# Refining a minibinder against a BolA family transcriptional regulator

The target is a BolA family transcriptional regulator from Alphaproteobacteria.

Target sequence: MSAMAAAIETKLREAFAPQSLIVRDVSANHAGHAGARPGGQTHFEVEIACAAFNGLNRLAMHRAVMGQLDDEFAGTLHALNIKAKGVTED

Starting minibinder sequence: RMSAAARRAEVRRGLMAALELLFRFDEDPGAVSEEEMVSTLRKAAAVARAAPIGSLINALSRRSRRRIRRIIRRNGIPIEFN

Co-folded model of the target and the binder:
């Protein structure tokens, strides 16, 4: 797991205590594209499910996740695909 | 020279403005003019070069993605797509 992926996971776990969280570094799928860098760590996918998102629409959930990652967006994080949802029956 | 904290705040502001406008367009294209779209995306691209504006666009419906990509190309906005 890359250092950026570990940082993203740590921040989201601390902020939301999610019931499930998967962070994938998918930079290799975009090598050679504009925005790609030697060493990678530019393209990530996040799947997150947490009770804090119950009742939020897509905008609110994206805002919540992106708001925890200021350092990453100011650095090399170029693309972040977010799949966020609330949880049922918790 | 801009501090790391000021840099983060500027990037955050640009990304959040783009996020809100793009999702508003996706839900109701008539709620966002082309002029507003161009203005917001240009500002975001100017401050958030490494930011995932293209990923935000990719989260939208196929119809919205096509329309926004055309606007971006027509106006020379430096945003990359995946």
């Amino acid at each position: 797991m890359s250092a950026m992926a570990a940082a993203i996971e740590t921040k989201l776990r601390e902020a939301f205590a999610p019931q499930s969280l998967i962070v994938r570094d998918v930079s290799a799928n975009h090598a050679g594209h504009a925005g790609a860098r030697p060493g990678g760590q530019t393209h990530f996918e996040v799947e997150i499910a947490c009770a804090a998102f119950n009742g939020l629409n897509r905008l609110a959930m994206h805002r919540a996740v992106m708001g925890q990652l200021d350092d990453e967006f100011a650095g090399t994080l170029h693309a972040l695909n977010i799949k966020a949802k609330g949880v049922t029956e918790d | 020279r801009m501090s790391a904290a000021a840099r983060r705040a500027e990037v955050r502001r640009g990304l959040m403005a783009a996020l809100e406008l793009l999702f508003r367009f996706d839900e109701d294209p008539g709620a966002v003019s082309e002029e507003e779209m161009v203005s917001t995306l240009r500002k975001a691209a100017a401050v958030a070069r490494a930011a995932p504006i293209g990923s935000l666009i990719n989260a939208l419906s196929r119809r919205s993605r096509r329309r926004i990509r055309r606007i971006i190309r027509r106006n020379g906005i430096p945003i990359e797509f995946n």

Every structure and binding outcome here is a computational prediction, and none comes from an experiment.

## M16F and P52Q

Following M16F and P52Q, the binder is predicted to bind much more tightly than the starting design. In binder helix 1, Phe16 lies against target Arg63 and Met66, as methionine does. In helix 3, Gln52 keeps proline's contacts with target Phe73 and His78 and adds hydrogen bonds to the backbone of Phe73, Leu77 and His78. Binder Arg49 also gains hydrogen bonds to this target loop.

Proline cannot donate hydrogen bonds, so replacing it plausibly helps, though the credit cannot be divided between the replacements. This variant becomes the running best.

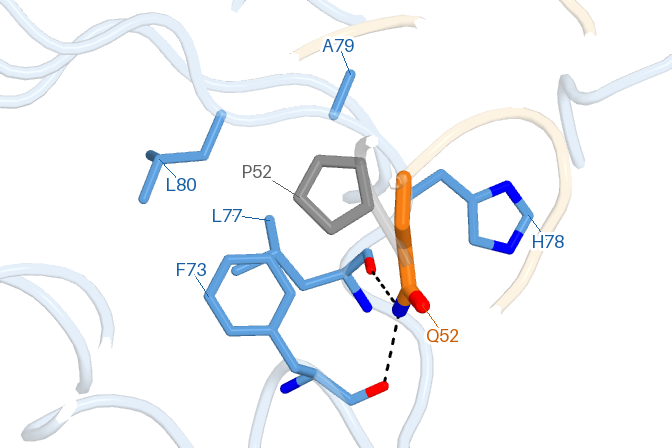
P52Q near target Phe73, Leu77 and His78, with the old side chain gray, the new one orange and target residues blue. In every panel, a dashed line is a polar contact in that particular model; the text follows the consensus of the predictions, so the two can differ.

## R12A and L19M

Predicted engagement of the target by the R12A and L19M variant wanes sharply. In helix 1, Ala12 loses arginine's salt bridge to target Asp70 and its hydrogen bond to the Gly67 backbone. Met19 adds target Arg63 and Met66 to leucine's contacts, yet touching more residues does not rescue the pair. Either replacement could be responsible, and neither is kept.

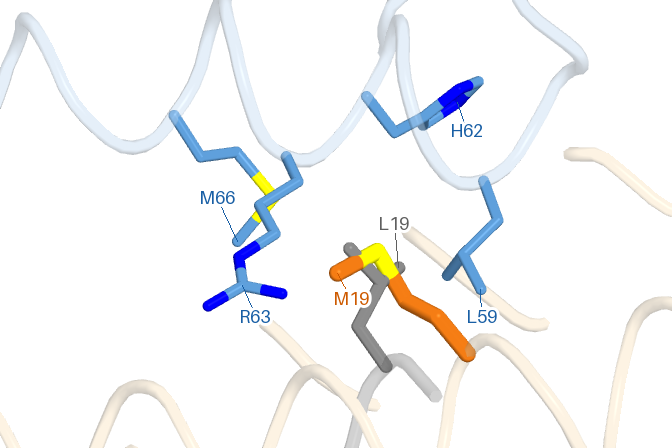
L19M beside target Leu59, His62, Arg63 and Met66.

## F23M

Per the modelling, F23M appears to compromise binding severely. Methionine meets the same target residues as this helix 1 phenylalanine: Arg58, Leu59 and His62. A flat, rigid ring probably fits that surface better than a flexible chain, and Phe23 stays.

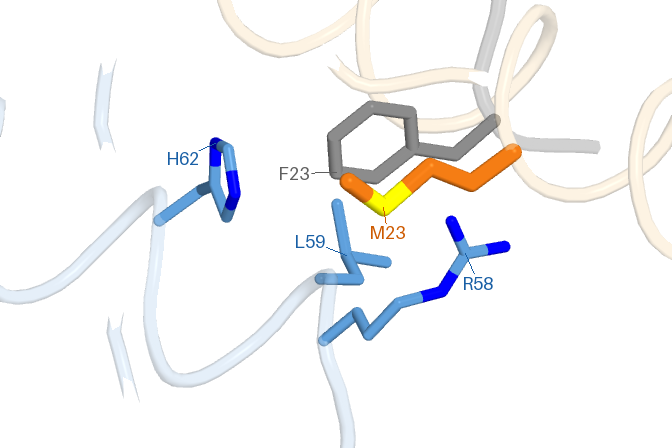
F23M with target Arg58, Leu59 and His62.

## F16Y and R49L

If the binder takes on F16Y and R49L, its engagement is expected to be impaired. Tyr16 gains a hydrogen bond to the target's Gly67 backbone but leaves Met66. In the binder loop, Leu49 cannot reproduce arginine's hydrogen bonds to target His78 and the Gly75 backbone, and finds no lasting contact. Either loss may matter, and both replacements are dropped.

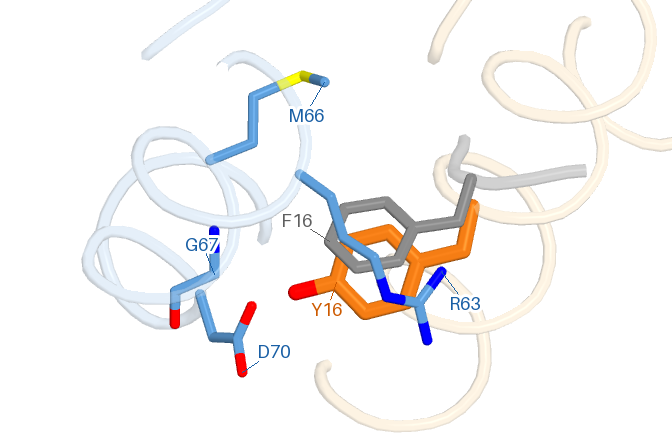
F16Y near target Arg63, Met66 and Gly67.

## L19Y

L19Y renders the binder far less potent in predicted binding. Leu19 rests against target Leu59 and His62, whereas tyrosine retains only His62. Further along helix 1, binder Arg8 loses its salt bridge to target Asp71, suggesting that the bulkier ring disturbs how the helix sits. Leucine remains.

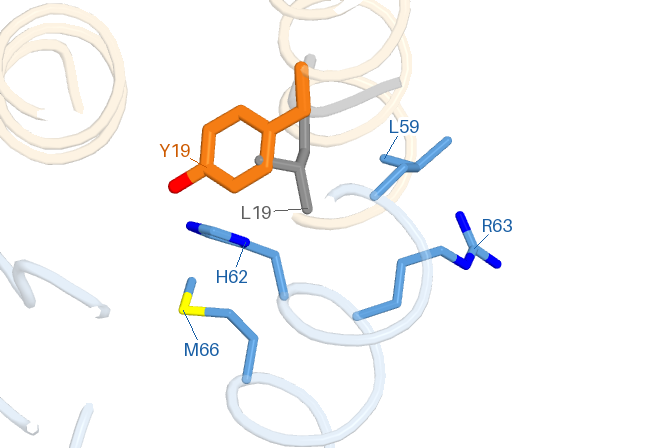
L19Y among target Leu59, His62, Arg63 and Met66.

## E20G

Following E20G, the binder is predicted to bind about as tightly as the running best. Glu20 in helix 1 leans on target Leu59, while glycine only grazes Leu59 and Arg63. The salt bridge from binder Glu27 to target Arg58 also disappears, so neither glutamate interaction seems essential. The running best is unchanged.

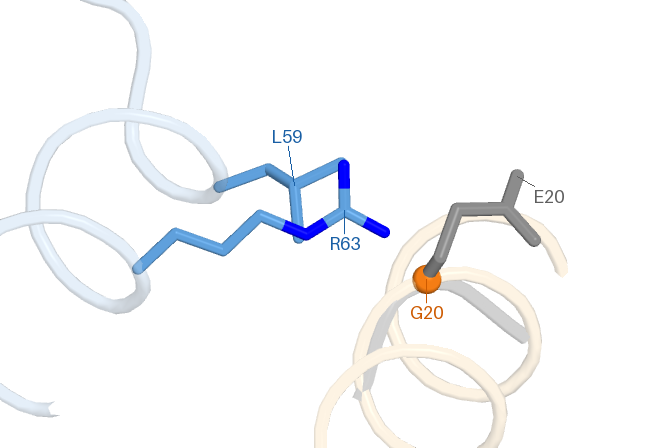
E20G beside target Leu59 and Arg63.

## F23N

Modelled engagement of the target by the F23N variant falls steeply. No reliable bound arrangement emerges, so there are no new contacts to read. Small, polar asparagine presumably cannot replace the ring's coverage of target Arg58, Leu59 and His62, and it is discarded.

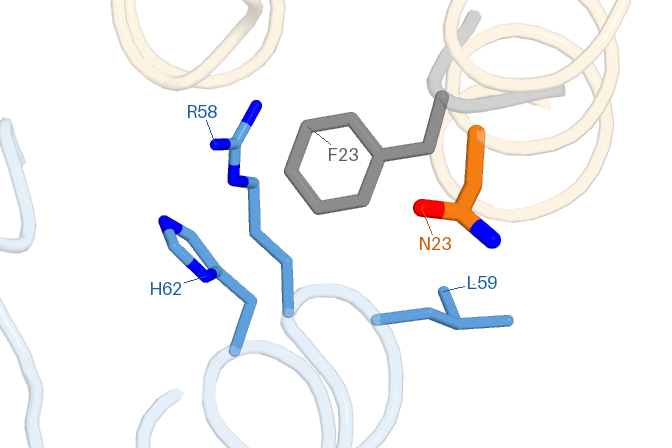
F23N with target Arg58, Leu59 and His62.

## D26I and R49S

Per the calculations, D26I with R49S appears to compromise binding greatly. The pair removes the helix 1 aspartate that pairs with target Arg58 and the loop arginine that bonds to target Gly75 and His78. The variant cannot be placed on the target with confidence, so blaming either loss is an inference. Neither replacement is retained.

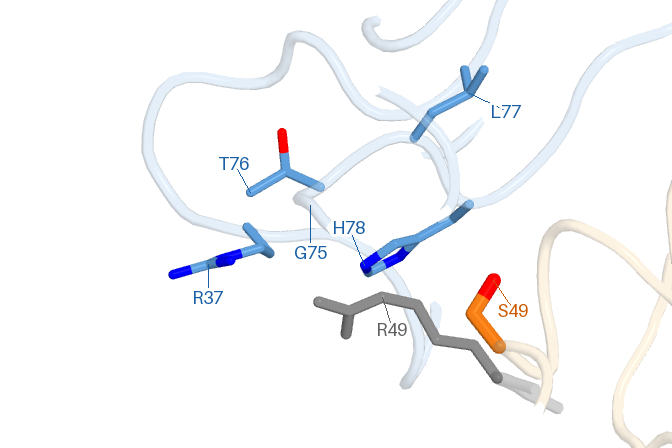
R49S, with the variant laid onto the earlier design's pose, near target Arg37, Gly75 and His78.

## L15M and F23Q

If the binder takes on L15M and F23Q, its engagement is predicted to be badly impaired. In helix 1, Met15 keeps target Met66 but loses Phe73, and Gln23 holds only Leu59 among the ring's former partners. The salt bridges to target Arg58 vanish too. This fits a need for the ring at position 23, although L15M may contribute, and the variant is set aside.

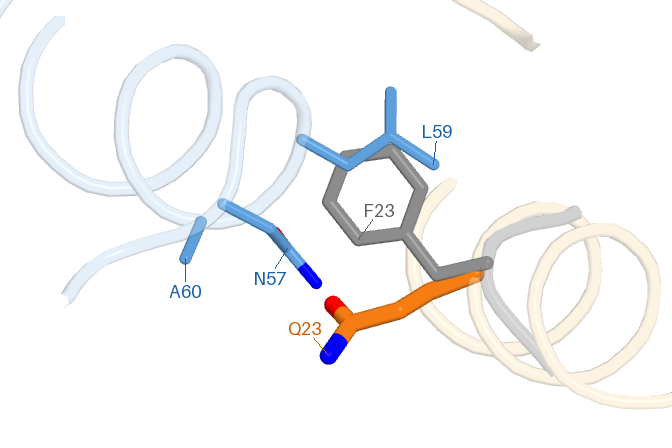
F23Q, with the old binder laid onto the new pose, near target Asn57, Leu59 and Ala60.

## R12K and E80D

R12K with E80D renders the binder less potent in computed binding. Lys12 preserves the salt bridge to target Asp70 but not the hydrogen bond to the Gly67 backbone. In a binder loop, Asp80 touches target Ala34, where glutamate has no stable contact. Arginine's branched tip may offer more than charge alone, though the pairing leaves that uncertain. Both are dropped.

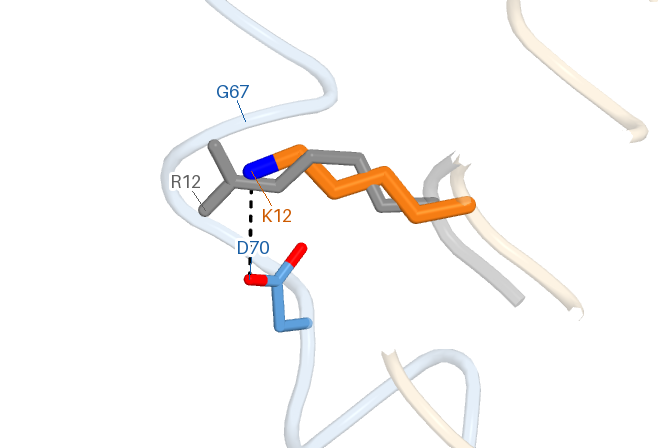
R12K beside target Gly67 and Asp70.

## Q52S

Following Q52S, the binder is expected to bind more tightly. Serine gives up glutamine's hydrogen bonds to the target backbone at Phe73 and Leu77, but still touches Phe73 and keeps the backbone pairing with His78. Its hydroxyl adds a bond to the His78 backbone.

Meanwhile, binder Val11 gains contact with target Phe73, and binder Leu19 and Glu20 with target Arg63. The shorter side chain may let helix 1 settle more snugly. Ser52 joins the running best.

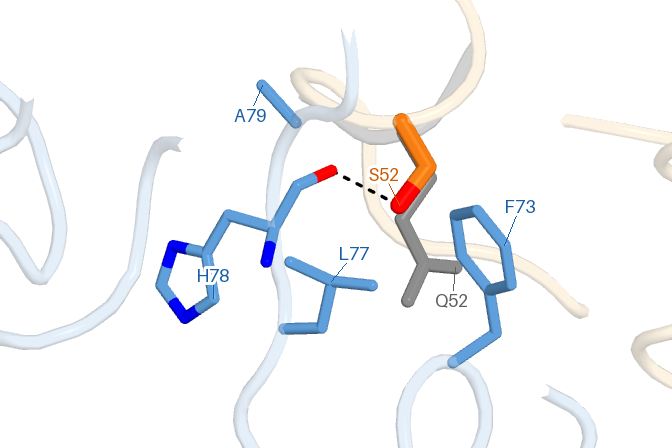
Q52S against target Phe73, Leu77, His78 and Ala79.

## E20Y and S52N

Computed engagement of the target by the E20Y and S52N variant wanes. Tyr20 stays on target Leu59 but forfeits the salt bridge to Arg63. Asn52 bonds to the target backbone from Leu77 through Leu80, more widely than serine. Extra hydrogen bonds need not pay, since polar groups must shed water to form them, but the cause is not isolated here. Neither replacement is kept.

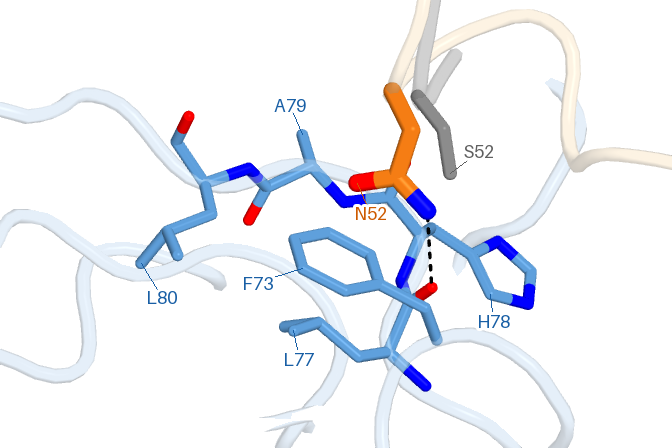
S52N alongside target Phe73 and Leu77 through Leu80.

## S52I

Per the predictions, S52I appears to compromise binding. Isoleucine presses against target Phe73 and His78 and retains the backbone pairing, but lacks the hydroxyl that bonds to the His78 backbone. The site seems to prefer a small polar group to added hydrophobic bulk, so serine stays.

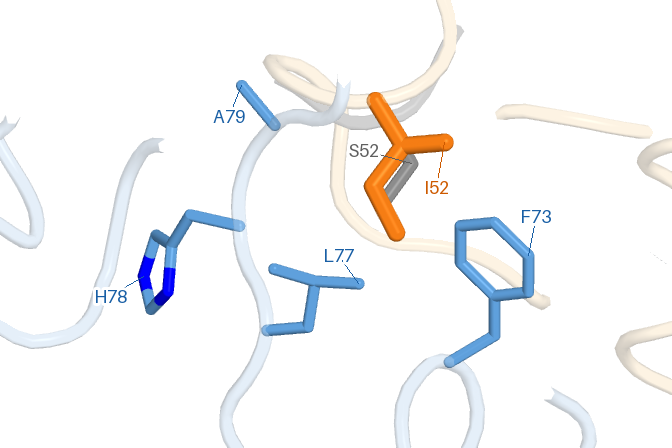
S52I near target Phe73, Leu77, His78 and Ala79.

## L19W and A51V

If the binder takes on L19W and A51V, its engagement is expected to be severely impaired. In the running best, Leu19 nestles among target Leu59, His62 and Arg63, and Ala51 in helix 3 touches target His78. The variant yields no trustworthy complex. Crowding by tryptophan would echo L19Y, but valine could also interfere, and both are rejected.

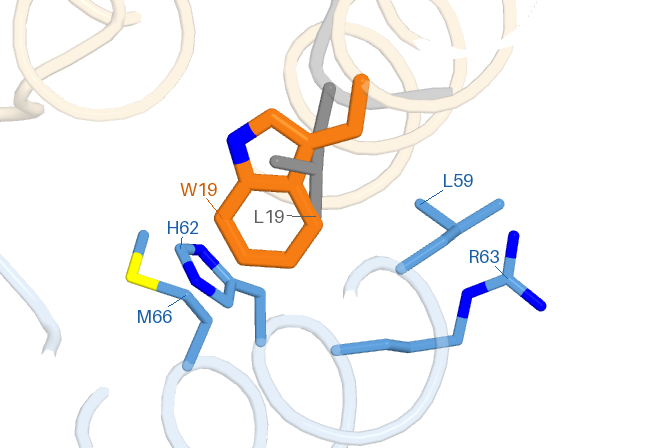
L19W with target Leu59, His62, Arg63 and Met66.

## S55K

S55K renders the binder much less potent in modelled binding. Like serine, this helix 3 lysine lies against Ala79 and Leu80 in a target strand, but it loses the hydrogen bond to the Leu80 backbone. Binder Asn58 also loses its bond to target Asn81. A long, charged side chain may be hard to accommodate so near the strand, and lysine is not kept.

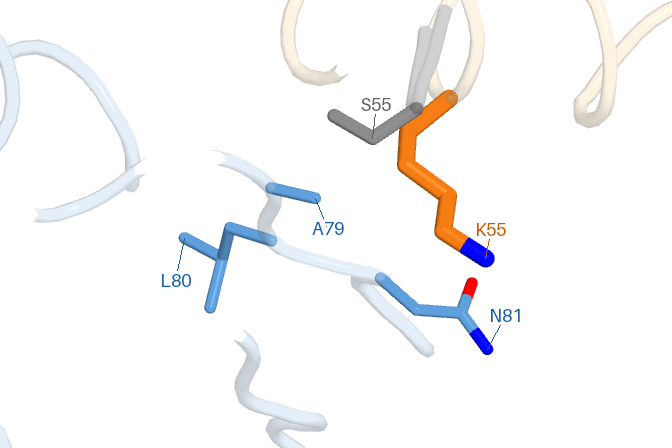
S55K beside target Ala79, Leu80 and Asn81.

## V11I and S55A

Following V11I and S55A, the binder is predicted to bind more tightly. In helix 1, Ile11 keeps target Ala74 but loses Phe73, while Ala55 keeps target Ala79 but loses Leu80, including the hydrogen bond. Binder Arg12 gains packing against target Gly67.

These contacts do not readily explain the gain or assign it to either replacement. They do suggest that lysine's problem at position 55 is bulk or charge more than the missing bond. Both replacements enter the running best.

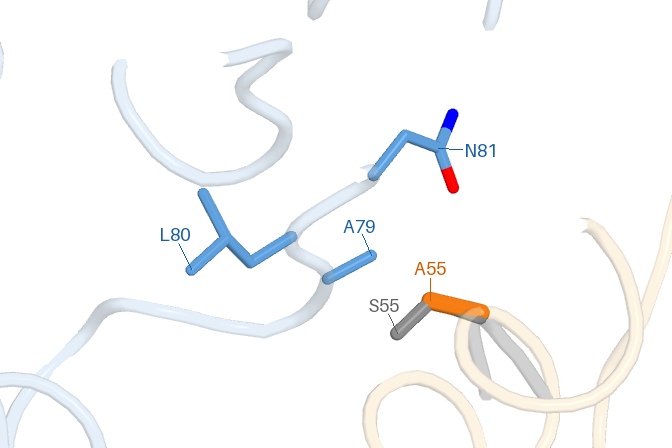
S55A beside target Ala79, Leu80 and Asn81.

## D26E and S52Q

Predicted engagement of the target by the D26E and S52Q variant weakens. Glu26 maintains the salt bridge to target Arg58. Gln52 again bonds to the target backbone at Phe73 and Leu77, in place of serine's side-chain bond at His78. Because this reverses a favorable single replacement, S52Q is the likelier cause. Neither is adopted.

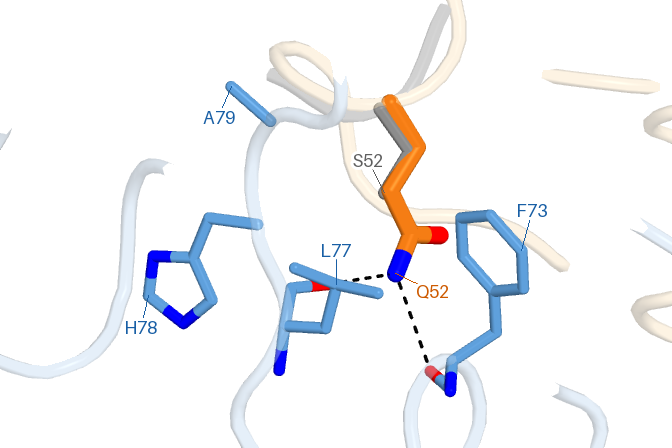
S52Q with target Phe73, Leu77, His78 and Ala79.

## A45L

Per the modelling, A45L appears to boost binding. Position 45 sits in binder helix 2, where neither alanine nor leucine makes a lasting target contact, so the interface offers no explanation. Leucine might improve the binder's own packing, but that is conjecture. Leu45 is carried forward.

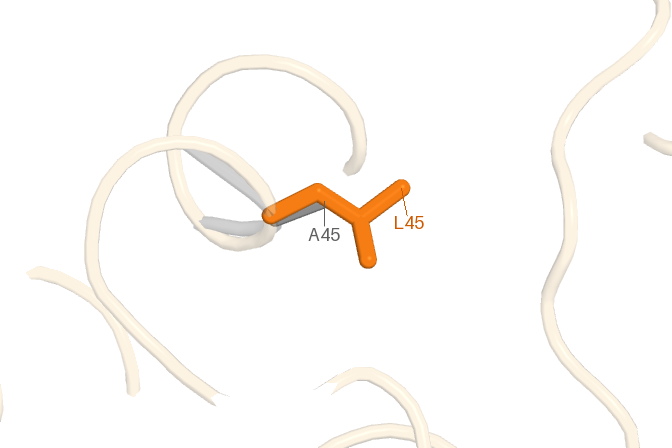
A45L, with no target residue close enough to be drawn.

## E27W

If the binder takes on E27W, its engagement is predicted to be greatly impaired. Glu27 in helix 1 only brushes target Arg58, and tryptophan makes no consistent target contact. So small a change in contacts does not account for the loss, although removing negative charge near Arg58 or adding bulk may play a part. Glutamate stays.

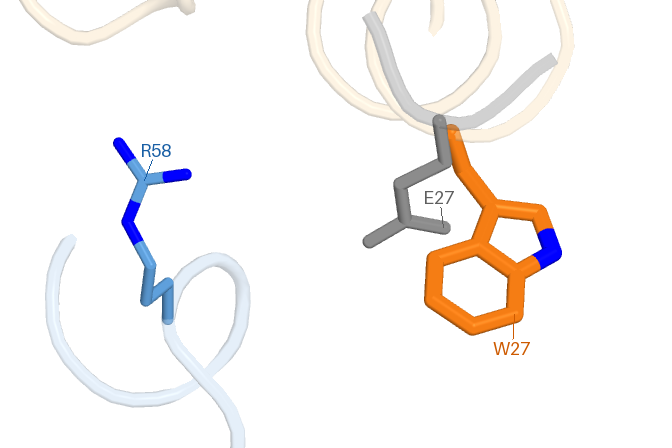
E27W near target Arg58.

## What the target wants from a binder

The best design overall carries V11I, M16F, A45L, P52S and S55A, and is predicted to bind far better than the starting design.

Final sequence: RMSAAARRAEIRRGLFAALELLFRFDEDPGAVSEEEMVSTLRKALAVARAASIGALINALSRRSRRRIRRIIRRNGIPIEFN

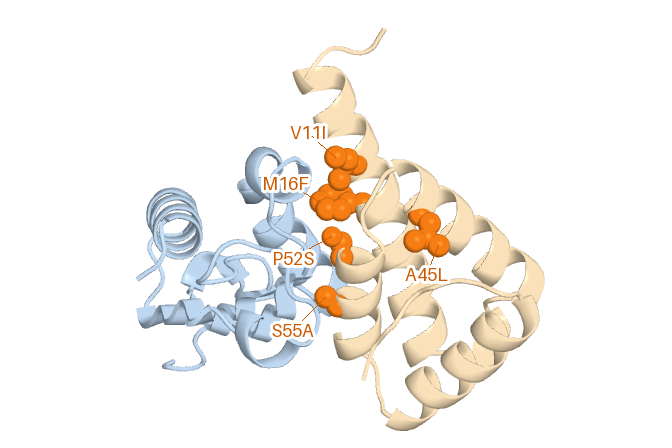
The final complex, with the target pale blue, the binder pale orange and side chains that differ from the start as orange spheres.

The predictions favor a hydrophobic stripe along binder helix 1, where Leu15, Phe16, Leu19 and Phe23 cover the target surface around Leu59, His62, Arg63, Met66 and Phe73. Phenylalanine at 23 and leucine at 19 have the clearest support. Charged residues flank the stripe, with binder Arg8, Arg12 and Asp26 pairing with target Asp71, Asp70 and Arg58, respectively.

Along the target's loop and strand, the predictions favor hydrogen bonds from binder Arg49 and small side chains in helix 3: Ala51, Ala55 and especially Ser52, which bonds to the target's His78 backbone. Binder Ile11 and Leu56 add hydrophobic contact with target Ala74 and Met66, respectively, while Leu45 seems to help indirectly.

In the binder, the predictions argue against trading the ring at 23 for a flexible or polar chain, placing large aromatics at 19 or 27, enlarging Ser52, or putting lysine at 55. Arg12 and Arg49 are also best retained, although that evidence comes only from paired replacements.